# Nanobody design against the protease Prp

The target is the ribosomal processing cysteine protease Prp from Bacillaceae.

Target sequence: MITAKILSADQRILGFEISGHAESGPYGHDLVCAAVSAVSFGAANALMEVAGCEPEIVQGGEGGYLKVILTGKDKEEEKALTLLEGLLISLRTIEQDYSQYITIIN

Starting nanobody, numbered sequentially along the chain: QVQLQESGGGLVQAGGSLRLSCKASGISVSASAVTWYRQAPGKERELVALINSGGFIMTVDSVKGRFTISRDNVQNTVYLEMNNLKPEDTAVYYCNAFDLAYFAGYWGQGTQVTVSS

Every structure and outcome here is a computational prediction, not an experimental measurement.

## The binder's CDR loops

Round 1. Suppose Ala31Ile/Asn52Thr/Met58Ala/Ala104Asp were present. Would the nanobody become a poorer binder?

Prediction: Yes, a poorer one. In the starting design, binder Asn52 hydrogen-bonds to target Asn45 and Glu49, and binder Met58 rests on target Met48. Ala31 and Ala104 make little contact. The variant has no reliable pose. Shortening the side chains at 52 and 58 may matter, but the mutations cannot be separated.

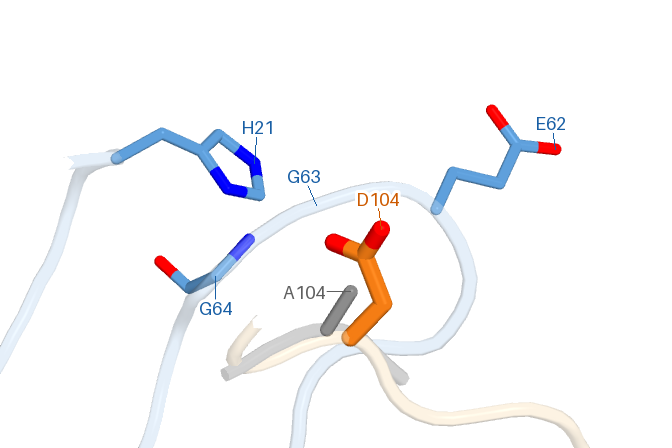
Ala104Asp near target His21, Glu62, Gly63 and Gly64, with the old side chain gray, the new one orange and target residues blue. These views use one predicted model apiece and draw its polar contacts as dashes; the description keeps to bonds found in a majority of the models.

Round 2. Does Asn52Thr/Met58Tyr/Phe103Thr/Ala104His sacrifice binding strength?

Prediction: Yes, strength is sacrificed. Binder Phe103 normally nestles among target Ile18, Cys33, Val36, Ser37, Gly64, Tyr65 and Leu66. Small, polar threonine would fill this largely nonpolar pocket poorly. That is only one suspect, since the variant cannot be placed with confidence.

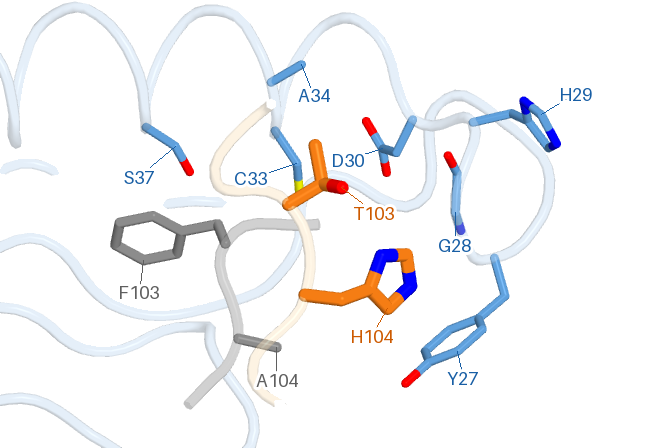
Phe103Thr and Ala104His, with target Tyr27, Asp30, Cys33 and Ser37.

Round 3. True or false: Asn52Glu/Asp99Tyr/Tyr102Lys/Phe103Ile would cost the binder some binding.

Prediction: True, binding is lost. In the incumbent, the best design so far, Asp99 hydrogen-bonds to target Tyr27, while Tyr102 lies against target His21 and Tyr27. The variant alters both, removes the Phe103 ring and could put a negative charge near target Glu49. No dependable pose emerges to distinguish these effects.

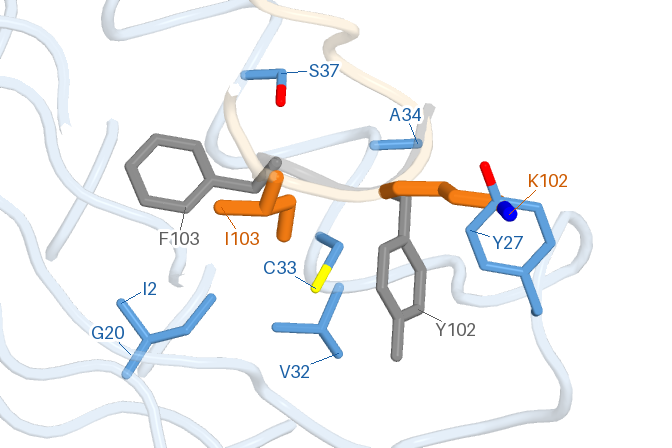
Phe103Ile and Tyr102Lys, overlaid on the earlier pose near target Tyr27, Cys33 and Ser37.

Round 4. Imagine a binder that differs from the incumbent only by Ala104Ser. How would its affinity compare?

Prediction: Comparable affinity, roughly unchanged. Alanine just brushes target His21, Gly63 and Gly64, whereas serine's hydroxyl forms a hydrogen bond with His21. Elsewhere, binder Lys64 loses its salt bridge to target Glu54, perhaps offsetting the gain. The starting design remains the incumbent.

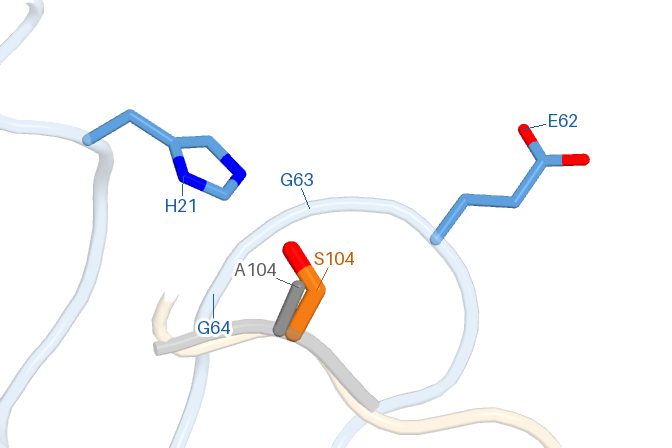
Ala104Ser beside target His21, Glu62, Gly63 and Gly64.

## Around target Phe41 and Gln59

Round 5. Does the binder bind better with Ala33Lys/Thr35Ile/Phe98Lys?

Prediction: No, worse. Binder Ala33 and Phe98 originally press against target Phe41, while Phe98 also contacts target Gln59 and binder Thr35 hydrogen-bonds to it. The variant's placement is uncertain. Charged lysines probably suit the aromatic surface poorly, and isoleucine lacks threonine's hydroxyl.

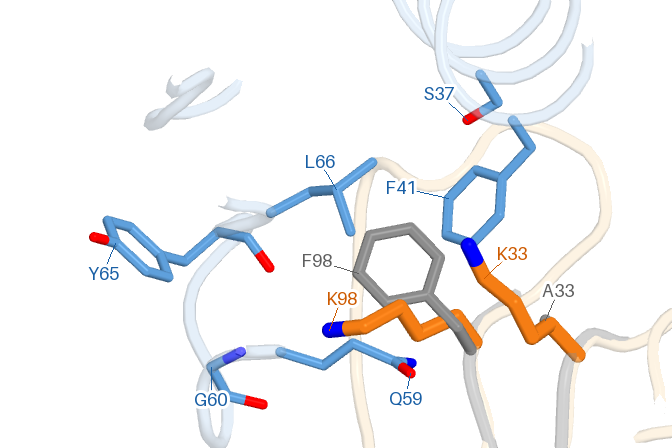
Ala33Lys and Phe98Lys, overlaid on the earlier pose near target Ser37, Phe41 and Gln59.

Round 6. Suppose Asn96Val were present. Would the nanobody become a poorer binder?

Prediction: No, a better one. Asparagine hydrogen-bonds to target Gln59 and the backbone of Gly60, whereas valine only grazes Gln59. The contacts do not explain the gain, though valine's preference for strands might steady the base of CDR3. This variant becomes the incumbent.

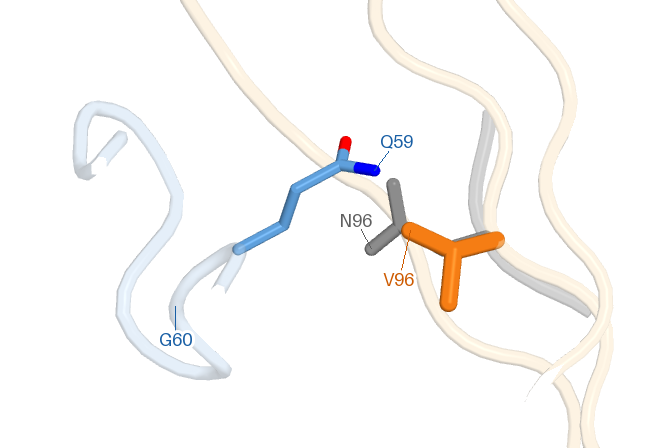
Asn96Val beside target Gln59 and Gly60.

## CDR2 and the target's helix

Round 7. Does Asn52Met/Met58Tyr/Ala104Ser sacrifice binding strength?

Prediction: No, strength improves. Met52 gives up asparagine's hydrogen bond to target Asn45 but lies against both Asn45 and Phe41, a good partner for a flexible nonpolar chain. Tyr58 keeps the contact with target Met48 and adds a hydrogen bond to Glu54. Ser104 touches the target only lightly.

Binder Phe56 also gains contact with target Asn45, and Trp107 bonds to the target's Gln59 backbone, while the binder's Lys64 salt bridge disappears. Since Ala104Ser alone was neutral, the CDR2 pair is the likelier source of the gain. All three mutations are carried forward.

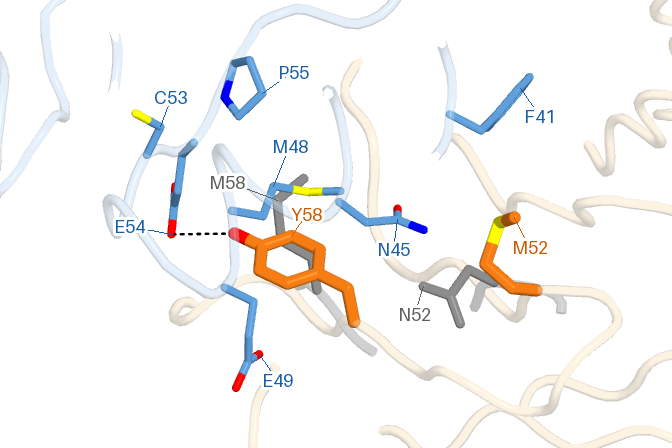
Met58Tyr and Asn52Met, with target Phe41, Asn45, Met48 and Glu54.

Round 8. True or false: Leu50Thr would cost the binder some binding.

Prediction: True, a great deal is lost. Leu50 makes only glancing contact with target Asn45, yet the threonine variant has no convincing pose. Target contacts cannot account for this, so leucine may be supporting neighboring binder side chains.

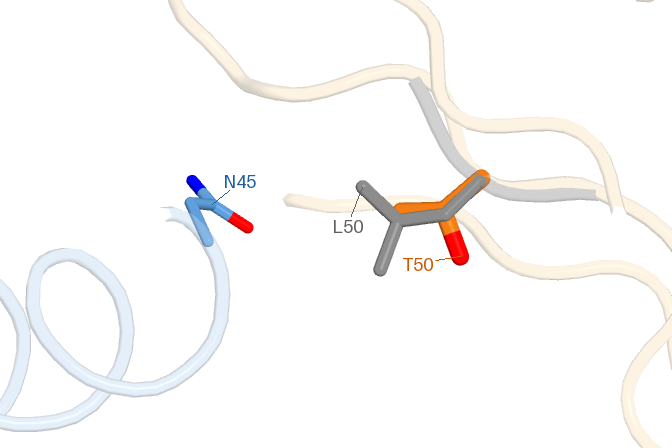
Leu50Thr, overlaid on the earlier pose beside target Asn45.

## CDR3 and its neighbors

Round 9. Imagine a binder that differs from the incumbent only by Phe98Ile/Leu100Phe/Tyr106Asp. How would its affinity compare?

Prediction: Much lower affinity. The incumbent's Phe98 and Leu100 both lean on target Phe41, and Leu100 also meets target Ser37 through packing and a backbone hydrogen bond. Tyr106 has no stable contact. The variant does not dock reliably although 98 and 100 stay nonpolar, so shape may matter, as may the added charge at 106.

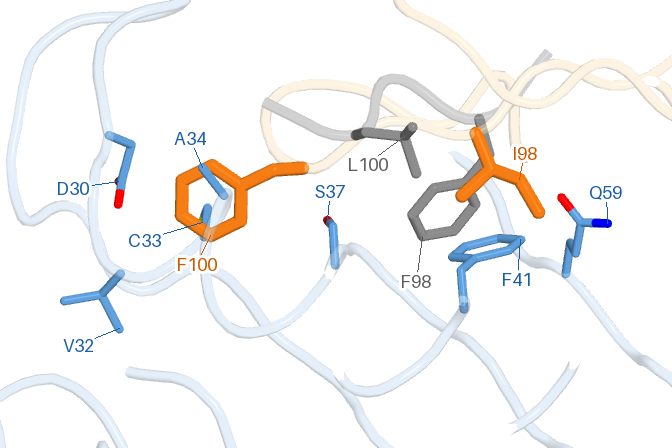
Leu100Phe and Phe98Ile, overlaid on the earlier pose near target Ser37, Phe41 and Gln59.

Round 10. Does the binder bind better with Leu100Ile?

Prediction: No, far worse. Isoleucine matches leucine in size but branches closer to the backbone, and that change alone leaves no trustworthy pose. The fit against target Ser37 and Phe41 seems to need leucine's particular shape.

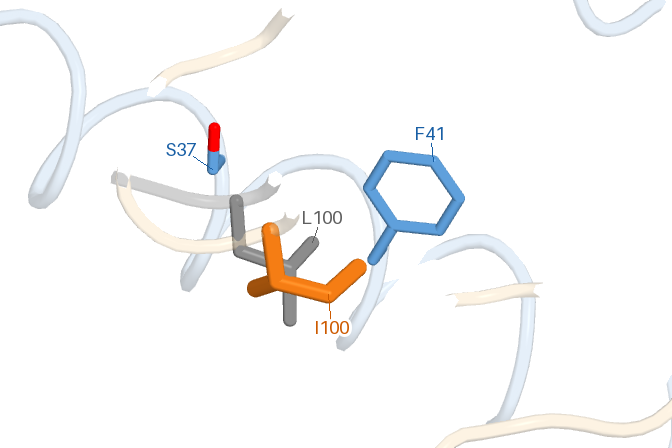
Leu100Ile beside target Ser37 and Phe41.

Round 11. Suppose Ala33Gly/Phe56Lys/Tyr102Ser/Phe103Leu were present. Would the nanobody become a poorer binder?

Prediction: Yes, a much poorer one. The mutations remove the methyl touching target Phe41, the ring against target Asn45 and Glu49, the ring against target His21 and Tyr27, and the ring in the pocket. The model cannot settle on a pose. Lost packing is a plausible cause, but no single site can be blamed.

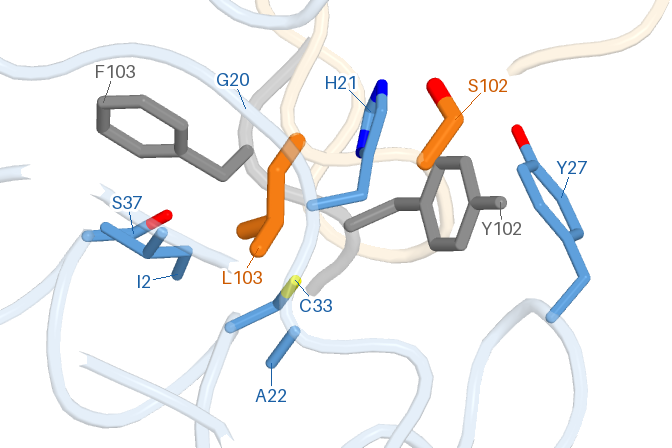
Phe103Leu and Tyr102Ser, overlaid on the earlier pose near target His21, Tyr27, Cys33 and Ser37.

Round 12. Does Val96Leu/Asp99Val/Tyr102Val/Phe103Tyr sacrifice binding strength?

Prediction: Yes, severely, and the pose becomes unreliable. Leucine enlarges binder position 96, where valine now rests on target Gln59. Val99 cannot supply the side-chain hydrogen bond to target Tyr27, and Val102 lacks the former ring. Tyr103 stays aromatic but may force a hydroxyl into the nonpolar pocket.

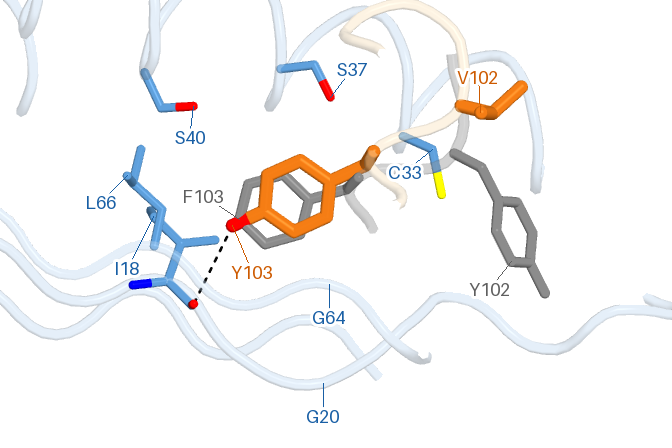
Phe103Tyr and Tyr102Val, with target Ile18, Cys33, Ser37 and Leu66.

Round 13. True or false: Gly26Gln/Asp99Glu/Leu100Glu/Phe103Ser would cost the binder some binding.

Prediction: True, the loss is large. Binder Gly26 has no lasting target contact, and Glu99 retains an acidic group. The likelier trouble is placing polar side chains at 100 and 103, which normally cover target Phe41 and fill the pocket. No credible pose is available to check this.

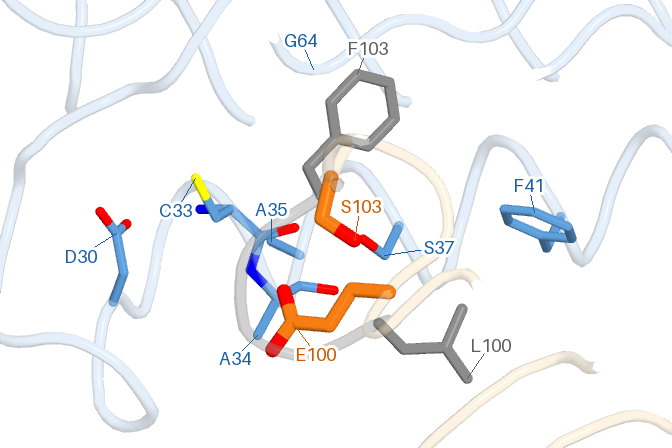
Phe103Ser and Leu100Glu, overlaid on the earlier pose near target Cys33, Ser37 and Phe41.

Round 14. Imagine a binder that differs from the incumbent only by Gly26Arg/Phe98Met/Asp99Glu/Ser104Asp. How would its affinity compare?

Prediction: Far lower affinity, with no well-defined pose. Met98 replaces the flat ring against target Phe41 and Gln59, and Asp104 puts a charge where serine skims target His21 and Gly64. Either could hurt, though the changes at 26 and 99 cannot be excluded.

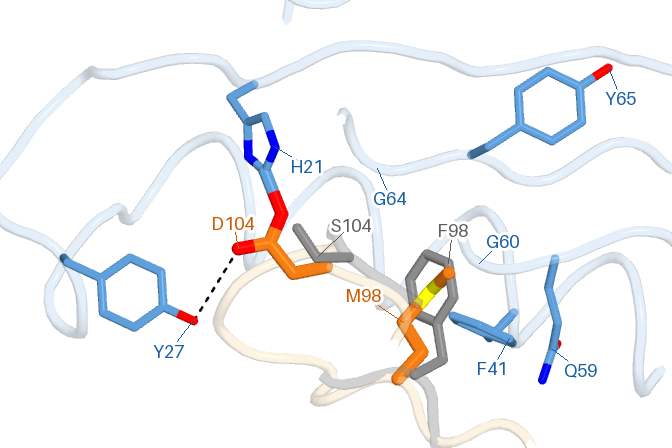
Phe98Met and Ser104Asp, with target His21, Phe41, Gln59 and Gly64.

## Around target His21, Tyr27 and Asp30

Round 15. Does the binder bind better with Phe56Met/Asp99Glu/Tyr102Ala/Tyr106Phe?

Prediction: Yes, far better. Glu99 preserves the hydrogen bond to target Tyr27. Ala102 stops packing on target His21 but keeps its backbone bond there and still touches Tyr27. Met56 retains contact with target Asn45 but not Glu49, and Phe106 brushes target Tyr27 and Gly60.

Binder Ala101 gains a backbone-to-backbone hydrogen bond with target Asp30, and Ser104 now bonds to target Tyr27. Less bulk at 102 may let CDR3 settle against this loop, although no mutation is isolated. All four enter the incumbent.

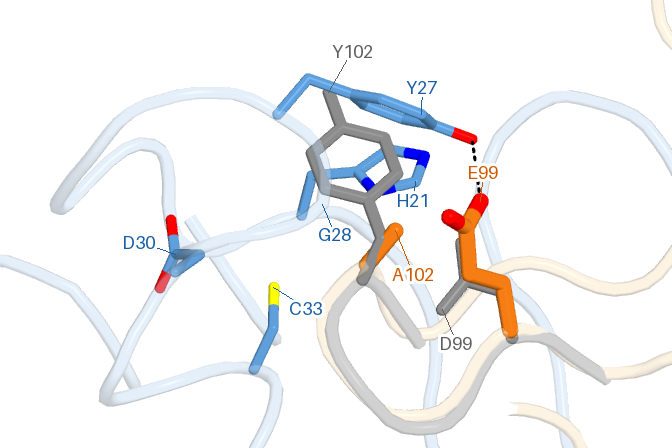
Tyr102Ala and Asp99Glu, with target His21, Tyr27, Gly28 and Asp30.

Round 16. Suppose Ala101Ile were present. Would the nanobody become a poorer binder?

Prediction: Yes, a much poorer one. Alanine sits against target Gly28 and bonds to the Asp30 backbone. Isoleucine loses that bond and only skims target Gly28, Asp30, Cys33 and Ala34. Binder Ser104 also loses its bond to target Tyr27, though Met56 gains contact with target Glu49. The larger side chain probably holds the loops apart.

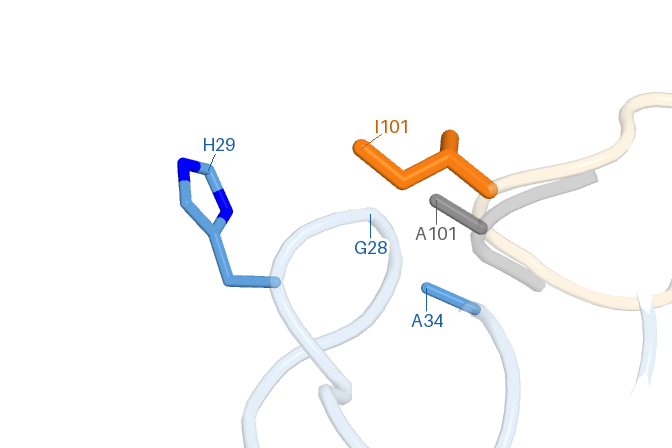
Ala101Ile beside target Gly28, His29 and Ala34.

Round 17. Does Leu50Trp/Ala101Gly/Phe103His sacrifice binding strength?

Prediction: Yes, heavily, and the binder shifts position. His103 sits outside the pocket, against target His21 and Glu23, and hydrogen-bonds to Glu23. Gly101 bonds to the target backbone at Ala22 and Gly64 instead of Asp30, while Trp50 reaches target Phe41. Binder Leu100 moves onto target Ile18 and Tyr65, and framework Tyr37 and Leu47 lose their hold on target Ile57. The new contacts apparently cannot replace the original fit.

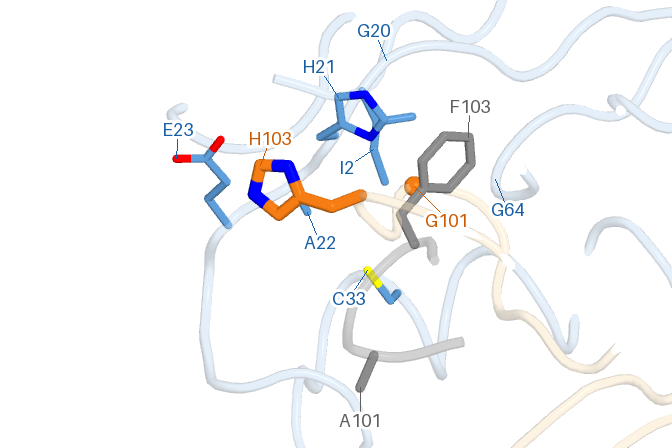
Phe103His and Ala101Gly near target His21, Ala22, Glu23 and Gly64, with the old binder overlaid on the new pose.

## What the target wants

The best design comes from round 15 and carries Asn52Met/Phe56Met/Met58Tyr/Asn96Val/Asp99Glu/Tyr102Ala/Ala104Ser/Tyr106Phe. It is predicted to bind far better than the starting nanobody, with a confidently modelled interface.

Its sequence is: QVQLQESGGGLVQAGGSLRLSCKASGISVSASAVTWYRQAPGKERELVALIMSGGMIYTVDSVKGRFTISRDNVQNTVYLEMNNLKPEDTAVYYCVAFELAAFSGFWGQGTQVTVSS

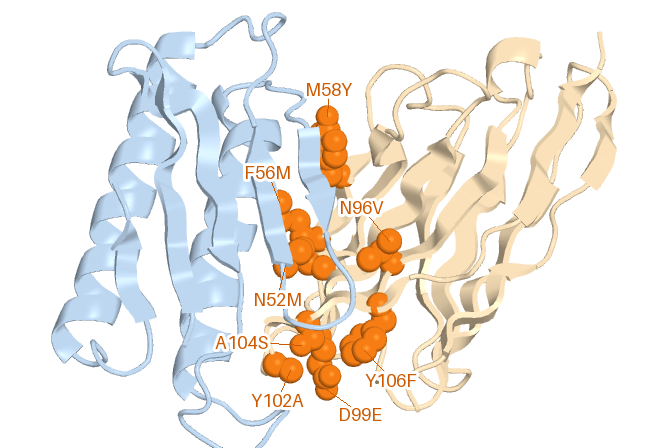
The whole final complex, with the target pale blue, the binder pale orange and side chains that differ from the start as orange spheres.

The predictions favor a closely fitted, nonpolar CDR3 core: Phe103 in the pocket by target Ile18, Val36 and Leu66, Leu100 against target Ser37 and Phe41, and Phe98 against target Phe41 and Gln59. Every variant replacing one of these fares worse, though only Leu100 is changed alone.

Along the target's His21 to Asp30 loop, they favor alanine at binder positions 101 and 102, whose backbones make the hydrogen bonds, with Glu99 and Ser104 bonding to target Tyr27. On the helix bearing target Phe41, Asn45 and Met48, the preferred set is binder Met52, Met56 and Tyr58, with Ala33 and Leu50 retained. Near the target's Ile57 and Gln59 strand, valine outperforms asparagine at binder position 96, while binder Thr35, Tyr37 and Trp107 supply hydrogen bonds and Leu47 adds packing.

The predictions argue against isoleucine at 100 or 101, threonine at 50 and, less directly, polar or charged replacements in the nonpolar core. An added hydrogen bond alone does not guarantee stronger predicted binding.